Side-chain choices for a minibinder against ribonuclease VapC

This site on ribonuclease VapC from Actinomycetes mixes nonpolar and aromatic side chains with arginines and aspartates. A binder has to displace water from that surface without leaving charged or polar groups buried and unpaired. All structures and binding effects described here are computed, not measured.

Target sequence: MTDHPLELPDVNVLLALMSPSHEFHSPAMAWFRGTARFGTTVVTELGLLRLLLNPAVMGQRLDGAYARAMLRSVRADARHSVVSDTSSLAEPVIDVVGLVGHKQVTDLHLVNLAASVGARLVTFDRRVRGLVPQSNDYVVTL

Starting minibinder, 77 residues: MLITEEQAKKIVEKAEKMMKEFLKFVKSDESLSKKEKREIIKLGLEVIFKFAVGGIDKDSPYYKKAEKIYKKFLKLA

Here is the predicted structure of the unmutated complex.
């Protein structure tokens, strides 16, 4: 039986999928068409909603109907599952040497969540693997 | 990675419902100008369509069905 690790796209991968004009839209879509299993969790869903409703991020005003429709579209995919999040950096399963400032908190949280459920965090940010040198096999860089 | 035929049929049905509901909610939003509604609808229908067919081959009758549905809702916008 082939093992298909669950992939957990970060907020920026999700945003790139939702924005056809995004510079990374094509690589995000390529990942999306090829993934066997992917998930979302409360942190990535909330982050996505906040960015979709931010005109500075999207380059236009979008409304709650748009933001909800995007989230529903992600959740409707047959390969999608919701990842329950009971994880905490207070009791991590990864080495938190990379937790050096406020800017790394969400990335480290998501790597820790992925490790705790046997998933892989999918990100564009090449620096994330450097934050978790002992656990970088839980990070897929696009 | 193709999804099954049954899964493809279900996602096309879901996408049609989502496009219909999406248009209804955007059109009813009194805080939006007519121009804003058109821009939001155009973008949202495109993305809903792209997600719906993400696991479906372009040669599939389900892809073609989803595309017809998408074009239908673009005309209604």
């Amino acid at each position: 039986m082939t093992d298909h690790p669950l992939e957990l796209p970060d907020v920026n991968v999700l945003l790139a999928l939702m924005s056809p004009s995004h510079e990374f839209h094509s690589p995000a879509m390529a990942w999306f068409r090829g993934t066997a299993r992917f998930g979302t969790t409360v942190v990535t869903e909330l982050g996505l909603l906040r960015l979709l409703l931010n005109p500075a991020v999207m380059g236009q005003r979008l409304d709650g109907a748009y933001a909800r429709a995007m989230l529903r579209s992600v959740r409707a995919d047959a390969r999608h599952s919701v990842v329950s999040d009971t994880s905490s950096l207070a009791e991590p399963v990864i080495d938190v040497v990379g937790l050096v400032g406020h800017k790394q908190v969400t990335d480290l949280h998501l790597v820790n969540l992925a490790a705790s459920v046997g998933a892989r965090l999918v990100t564009f940010d090449r620096r994330v693997r450097g934050l978790v040198p002992q656990s970088n096999d839980y990070v897929v860089t696009l | 990675m193709l999804i099954t035929e049954e899964q493809a049929k279900k996602i096309v049905e879901k996408a049609e419902k989502m496009m219909k509901e999406f248009l209804k909610f955007v059109k009813s939003d009194e805080s939006l100008s007519k121009k804003e509604k058109r821009e939001i609808i155009k973008l949202g229908l495109e993305v809903i369509f792209k997600f719906a067919v993400g696991g479906i081959d372009k040669d599939s009758p389900y892809y073609k069905k989803a595309e017809k549905i998408y074009k239908k809702f673009l005309k209604l916008a």

Edits always refer to the binder. Each candidate is built on the current lead, initially the starting design, and compared with it.

The first candidate is Phe25→Leu in helix 1, where the ring only grazes target Ala65 and Arg68. It ranks about the same and is not kept. Leucine settles against target Ala65, apparently too small a gain to matter.

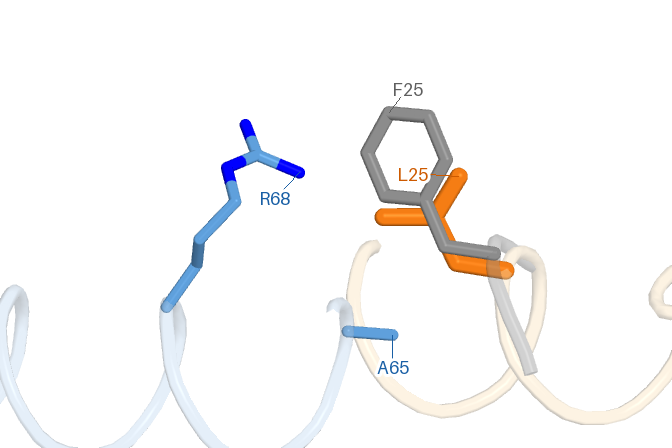
Phe25→Leu near target Ala65 and Arg68, with the old side chain gray, the new one orange and target residues blue. Only one of the repeated predictions is pictured each time, with dashes for its possible hydrogen bonds; a bond that most other predictions lack is treated as absent in the text.

Phe51→Met replaces a helix 2 ring nestled among target Leu17, Met18, Phe32, Ser73 and Val74. Predicted affinity rises, making this the current lead. Methionine touches the same residues, so the contacts do not explain the gain, though its flexibility may ease the fit.

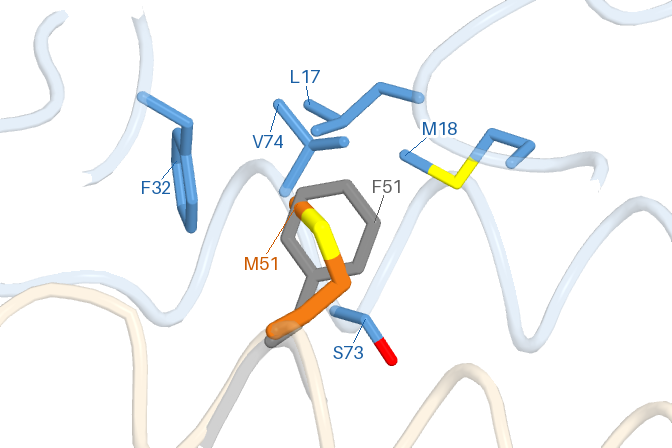
Phe51→Met among target Leu17, Met18, Phe32, Ser73 and Val74.

Phe25→Leu is now tried alongside Met51, with the old ring still skimming target Ala65 and Arg68. The predicted effect is neutral, and Phe25 stays. Leucine again rests on target Ala65.

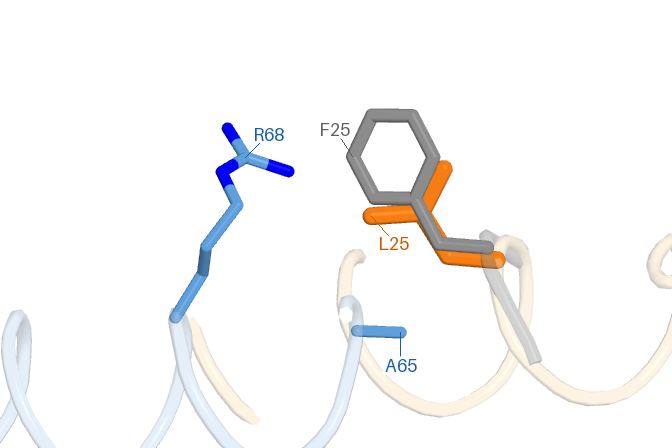
Phe25→Leu beside target Ala65 and Arg68.

The next candidate combines Ile11→Arg, Met18→Gln and Leu43→Val. Ile11 touches target Ala76, binder Met18 meets target Arg72, Ser73 and Ala76, and Leu43 covers target Pro20, Leu62 and Tyr66. It is predicted to bind far worse. No reliable bound structure emerges, possibly because two nonpolar contacts turn polar while another is shortened.

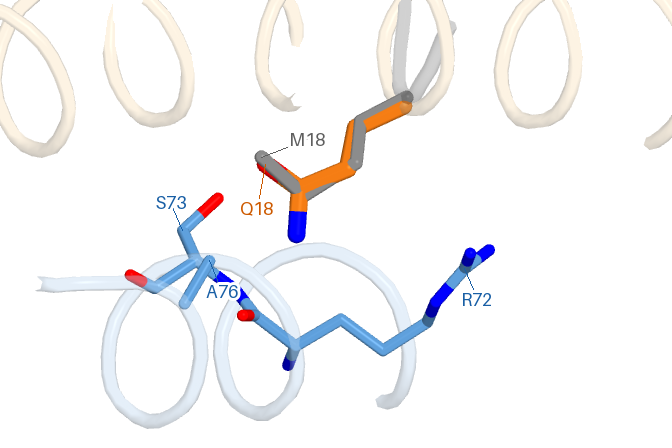
Met18→Gln, overlaid on the earlier pose, near target Arg72, Ser73 and Ala76.

Gln7→Glu, Ile40→Arg and Val47→Asn alter residues lying respectively against target Ala78, target Leu62 and Tyr66, and target Met18, Pro20 and Met70. Predicted affinity falls sharply. The binder's placement is uncertain, but burying a charge and an amide on this nonpolar surface would plausibly be costly.

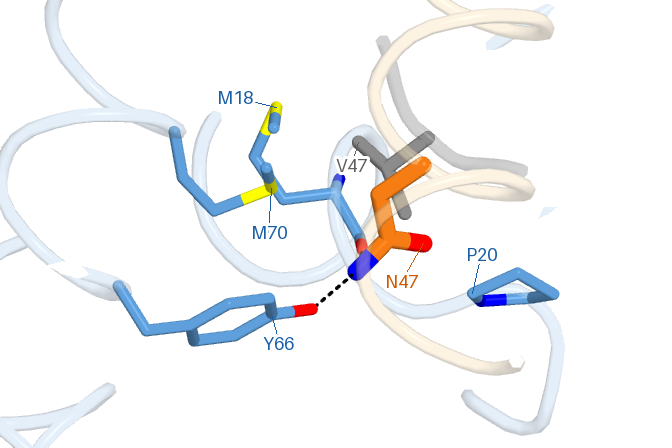
Val47→Asn with target Met18, Pro20, Tyr66 and Met70.

Another candidate carries Leu2→Asn, Phe22→Tyr, Glu39→Asn and Gly44→Tyr. Leu2 touches target Gly34, and Phe22 lies on target Ala65, Tyr66 and Ala69. Glu39 brushes target Gln60, and Gly44 brushes target Tyr66 and Met70. The set is computed to be strongly unfavorable. There is no dependable pose to inspect, though tyrosine in place of glycine could crowd the interface.

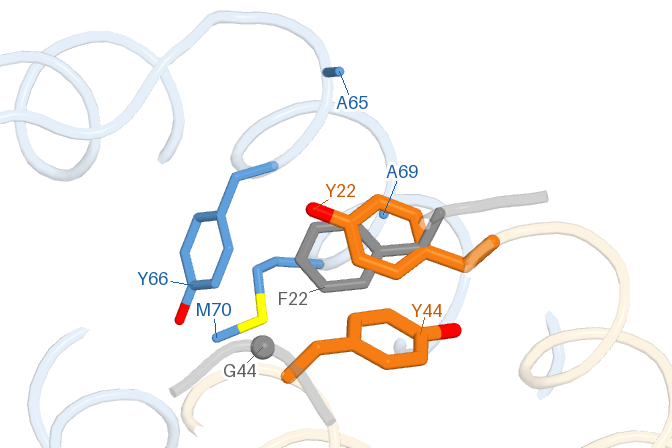
Phe22→Tyr and Gly44→Tyr near target Ala65, Tyr66, Ala69 and Met70.

Gln7→Met, Glu21→Trp and Met51→Tyr change, in order, the contact with target Ala78, a salt bridge to target Arg72 and the occupant of the pocket by target Phe32. This candidate ranks far worse and cannot be placed with confidence. Losing the ion pair or burying a hydroxyl might contribute.

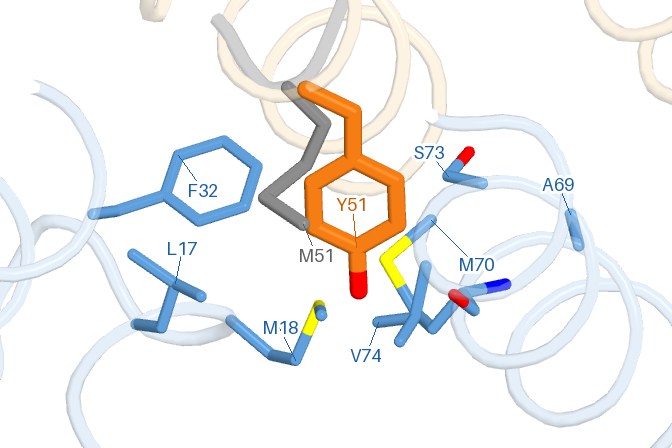
Met51→Tyr, overlaid on the earlier pose, among target Leu17, Met18, Phe32 and Val74.

Next come Phe22→Tyr, Val47→Asn, Lys50→Gly and Met51→Leu. Lys50 hydrogen-bonds to target His25, while the others make the nonpolar contacts already described. The predicted effect is strongly negative. Tyr22 and Leu51 keep their predecessors' partners, and Asn47 hydrogen-bonds to target Tyr66 and the backbone of target Met18. Gly50 loses the histidine bond, however, and binder Ile40 leaves target Tyr66. The new hydrogen bonds may not repay the lost contacts and the cost of stripping water from an amide.

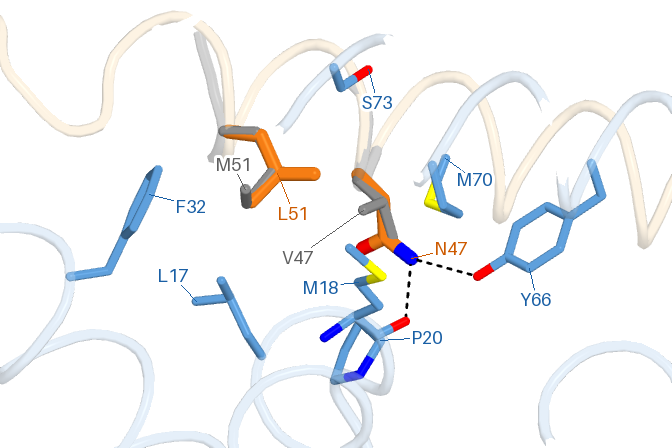
Met51→Leu and Val47→Asn with target Met18, Pro20, Phe32 and Tyr66.

Ile11→Gln, Phe25→Leu, Glu46→Asn and Met51→Phe arrive together. Beforehand, Ile11 touches target Ala76, Phe25 grazes target Ala65 and Arg68, Glu46 rests on target Pro20, and Met51 fills the pocket. The candidate is predicted to bind better and becomes the current lead.

Gln11 lies against target Asp77 and hydrogen-bonds to the backbone of target Ala78. Binder Leu25, Val26 and Asp29 gain contact with target Tyr66, and Phe51 shifts toward target Phe38 and Asp77. Asn46 hardly reaches target Pro20, and binder Glu21 loses its salt bridge. Since Leu25 alone is neutral and Phe51 ranks below methionine in the starting design, the gain probably comes from the other edits or from the combination.

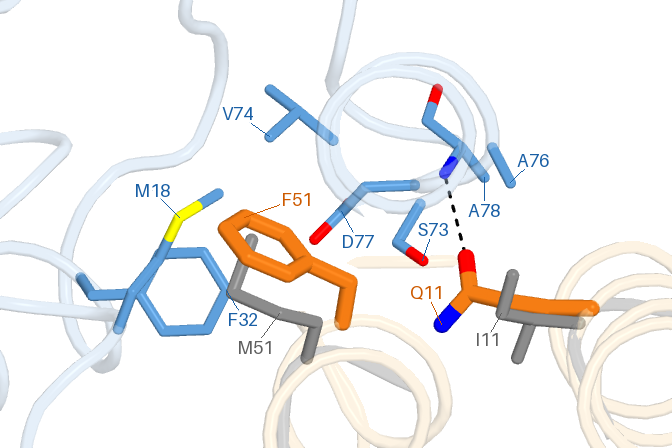
Met51→Phe and Ile11→Gln with target Phe32, Val74, Asp77 and Ala78.

The following candidate has Gln11→Ile, Val47→Leu, Lys50→Met and Phe51→Lys. Gln11 holds its backbone bond and Phe51 its pocket, while Val47 touches target Met18 and Met70, and Lys50 touches target Leu17 and Met29. Predicted affinity falls steeply, leaving no trustworthy pose. A lysine charge in the largely nonpolar pocket is a likely contributor.

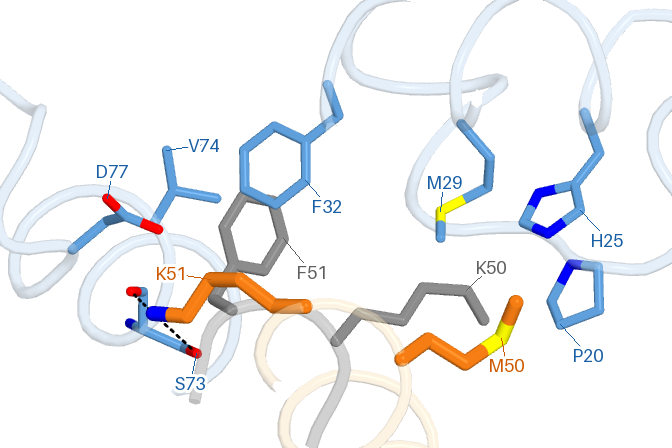
Phe51→Lys and Lys50→Met near target His25, Met29, Phe32 and Val74.

Phe51→Glu alone replaces the ring contacting target Phe32, Phe38, Ser73, Val74 and Asp77. It ranks far worse, with no well-defined complex. Here the position is isolated, and the likely problem is a carboxylate that must shed water among nonpolar groups and beside an aspartate.

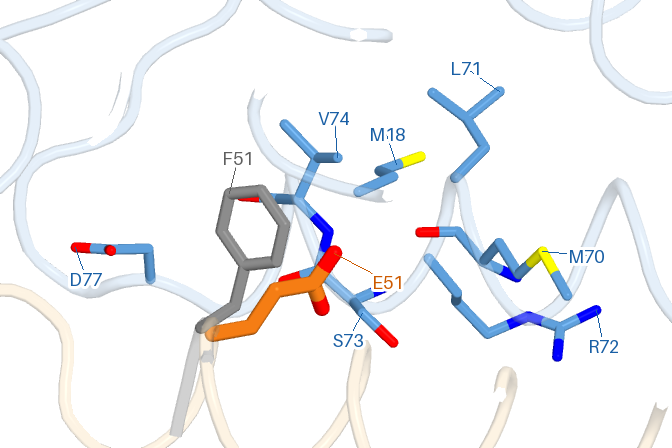
Phe51→Glu, overlaid on the earlier pose, near target Met18, Ser73, Val74 and Asp77.

Thr4→Ser and Glu36→Ser, at positions without stable target contacts, accompany Lys50→Thr, where lysine lies on target Leu17 and Met29. The set is computed to be favorable and becomes the current lead. Thr50 meets target Met29 and Phe32, Phe51 regains target Leu17 and Met18, and Asn46 settles on target Pro20. Ser4 remains free, and Ser36 just reaches target Gln60. The shorter threonine may let helix 2 seat better, although it is not tested alone.

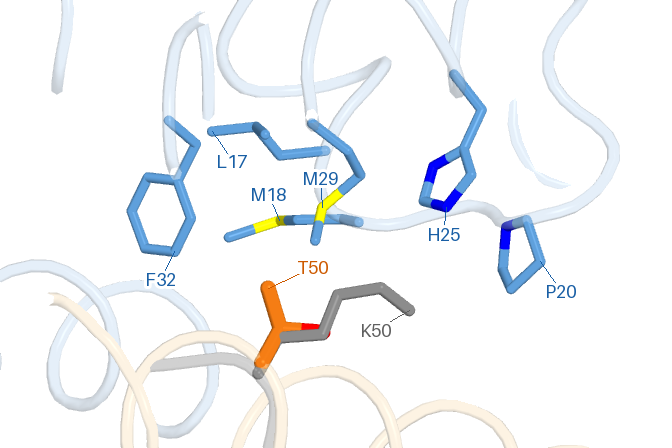
Lys50→Thr with target Leu17, Met29 and Phe32.

Glu13→Lys, Ser28→Lys, Glu39→Arg and Lys58→Glu redistribute charge. The first two positions have no lasting target partner, Glu39 skims target Gln60, and Lys58 sits near the like-charged target Arg33. Predicted affinity is essentially unchanged, so the current lead stays. Arg39 and Glu58 make only glancing contacts, and water probably screens these peripheral charges.

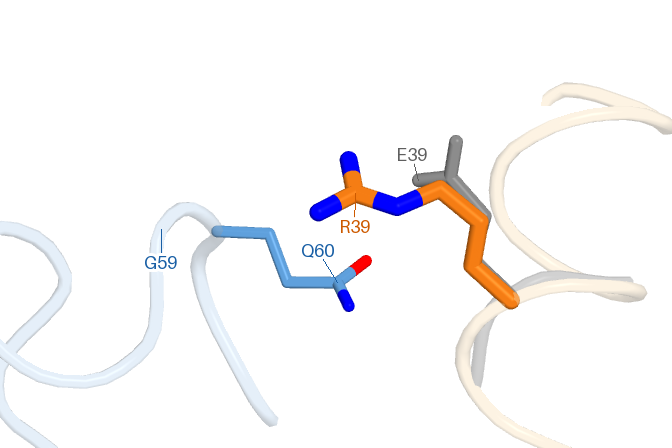
Glu39→Arg beside target Gly59 and Gln60.

Glu39→His, Asn46→Trp, Phe51→Tyr and Gly54→Trp form the next candidate. Glu39 borders target Gln60, Asn46 touches target Pro20, Phe51 occupies the pocket, and Gly54 grazes target Phe32, Asp77 and Arg79. It is predicted to bind much worse. Its pose is unresolved, so crowding by the tryptophans and burial of the hydroxyl remain conjectures.

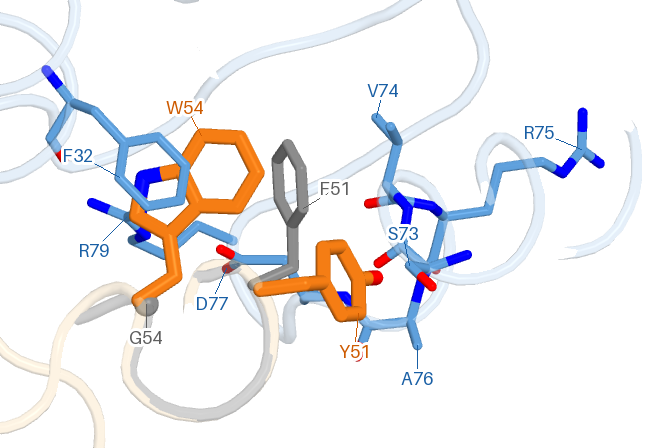
Phe51→Tyr and Gly54→Trp, overlaid on the earlier pose, near target Phe32, Asp77 and Arg79.

Thr50→Phe enlarges the residue resting on target Met29 and Phe32. The predicted effect is negative. The ring lies on target Pro20 and His25 instead, while Asn46 loses that proline and Phe51 loses target Phe38. Rigid bulk here seems to disturb neighboring contacts.

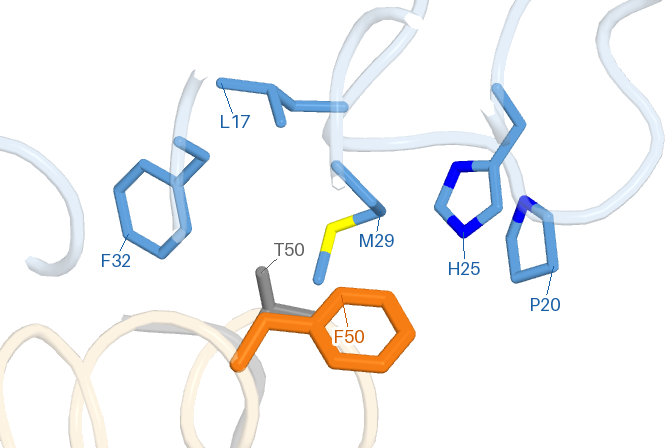
Thr50→Phe among target Pro20, His25, Met29 and Phe32.

Gln11→Met removes the amide that adjoins target Asp77 and bonds to the backbone of target Ala78. It ranks level with the current lead and is not carried forward. Methionine stretches across target Ala76, Asp77 and Ala78, suggesting that packing can substitute for the hydrogen bond.

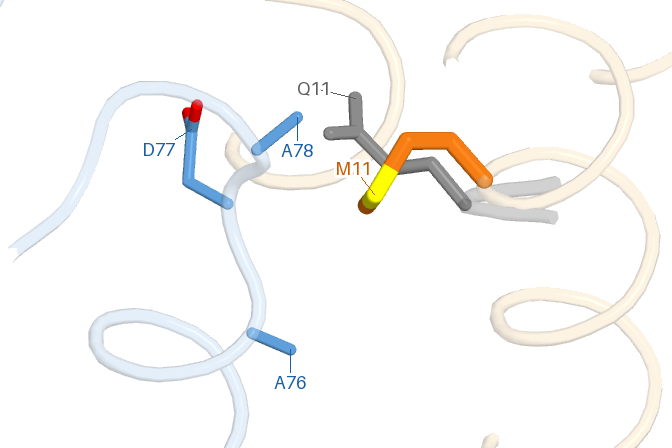
Gln11→Met alongside target Ala76, Asp77 and Ala78.

Met18→Ala, Asp29→Asn and Ser31→Lys are tried together. Binder Met18 touches target Arg72 and Ser73, Asp29 hydrogen-bonds to target Tyr66 near target Asp63, and Ser31 has no regular partner. Predicted binding holds steady, and none is kept. Asn29 preserves the bond, while Ala18 and Lys31 make no stable contact. Relief of charge repulsion might offset lost packing, or both may matter little.

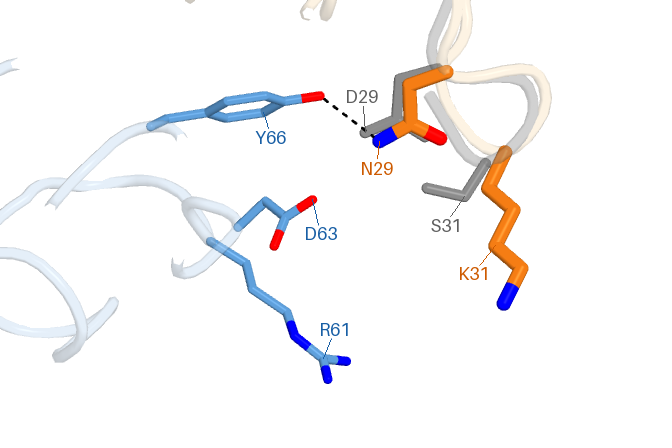
Asp29→Asn and Ser31→Lys near target Arg61, Asp63 and Tyr66.

Leu2→Lys, Gln11→Lys and Gly55→Leu affect the contact with target Gly34, the bond to target Ala78 and a light touch on target Arg79, respectively. The combination is computed to be highly unfavorable, without a credible bound arrangement. Added positive charge near the target's arginines could contribute, as could the loss of a flexible loop glycine.

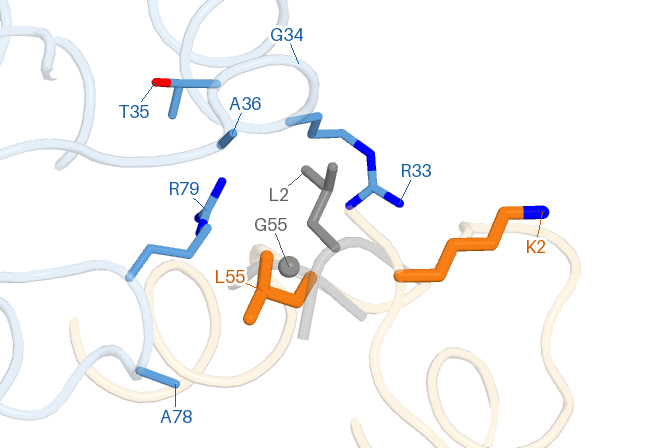
Leu2→Lys and Gly55→Leu near target Arg33, Gly34, Ala78 and Arg79.

Leu2→Lys, Gln11→Met and Leu43→Phe change the contacts with target Gly34, target Asp77 and Ala78, and target Leu62 and Met70. The candidate ranks about the same, leaving the current lead in place. Lys2 bonds to the backbone of target Gly34, Met11 packs as before, and Phe43 reaches target Met18, Leu52, Met58 and Met70. Losses elsewhere, including binder Leu25 leaving target Ala65, may cancel these gains.

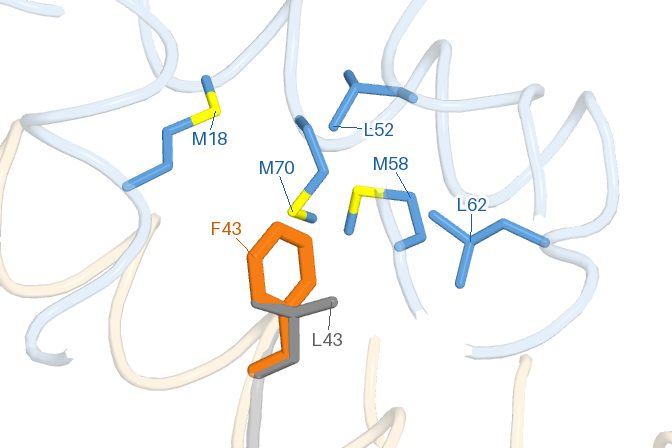
Leu43→Phe among target Met18, Leu52, Met58, Leu62 and Met70.

The best design overall is the candidate that adds Thr4→Ser, Glu36→Ser and Lys50→Thr to the inherited Ile11→Gln, Phe25→Leu and Glu46→Asn, with position 51 back at phenylalanine. It ranks far better than the start, and its interface is confidently predicted.

Final sequence: MLISEEQAKKQVEKAEKMMKEFLKLVKSDESLSKKSKREIIKLGLNVIFTFAVGGIDKDSPYYKKAEKIYKKFLKLA

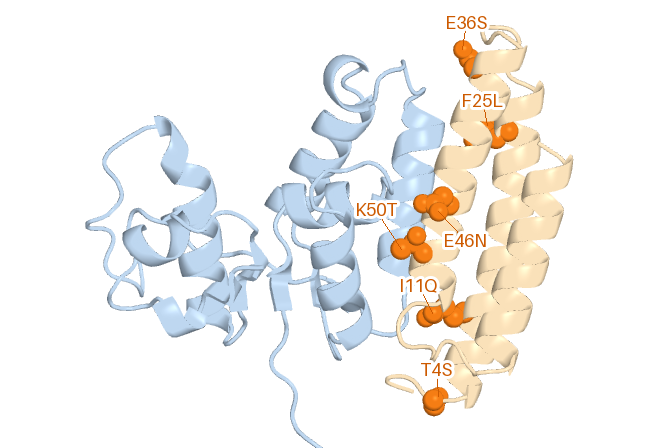
The final complex, with the target pale blue, the binder pale orange and side chains that differ from the start as orange spheres.

The predictions favor a nonpolar face on binder helix 2. Position 51 suits phenylalanine or methionine in the pocket around target Leu17, Met18, Phe32 and Val74, while binder Ile40, Leu43 and Val47 cover target Met18, Leu62, Tyr66 and Met70. Binder Phe22, Leu25 and Val26 surround target Tyr66, with aspartate or asparagine at binder position 29 supplying a hydrogen bond. Binder position 11 accepts glutamine or methionine, and position 50 does better with compact threonine than with phenylalanine.

The clearest thing to avoid is a charge at binder position 51, particularly glutamate. Tyrosine there, asparagine at 47 and large replacements for binder glycines 44, 54 and 55 are also suspect, though they appear only in combinations. Rearranging charges at the rim brings no predicted gain.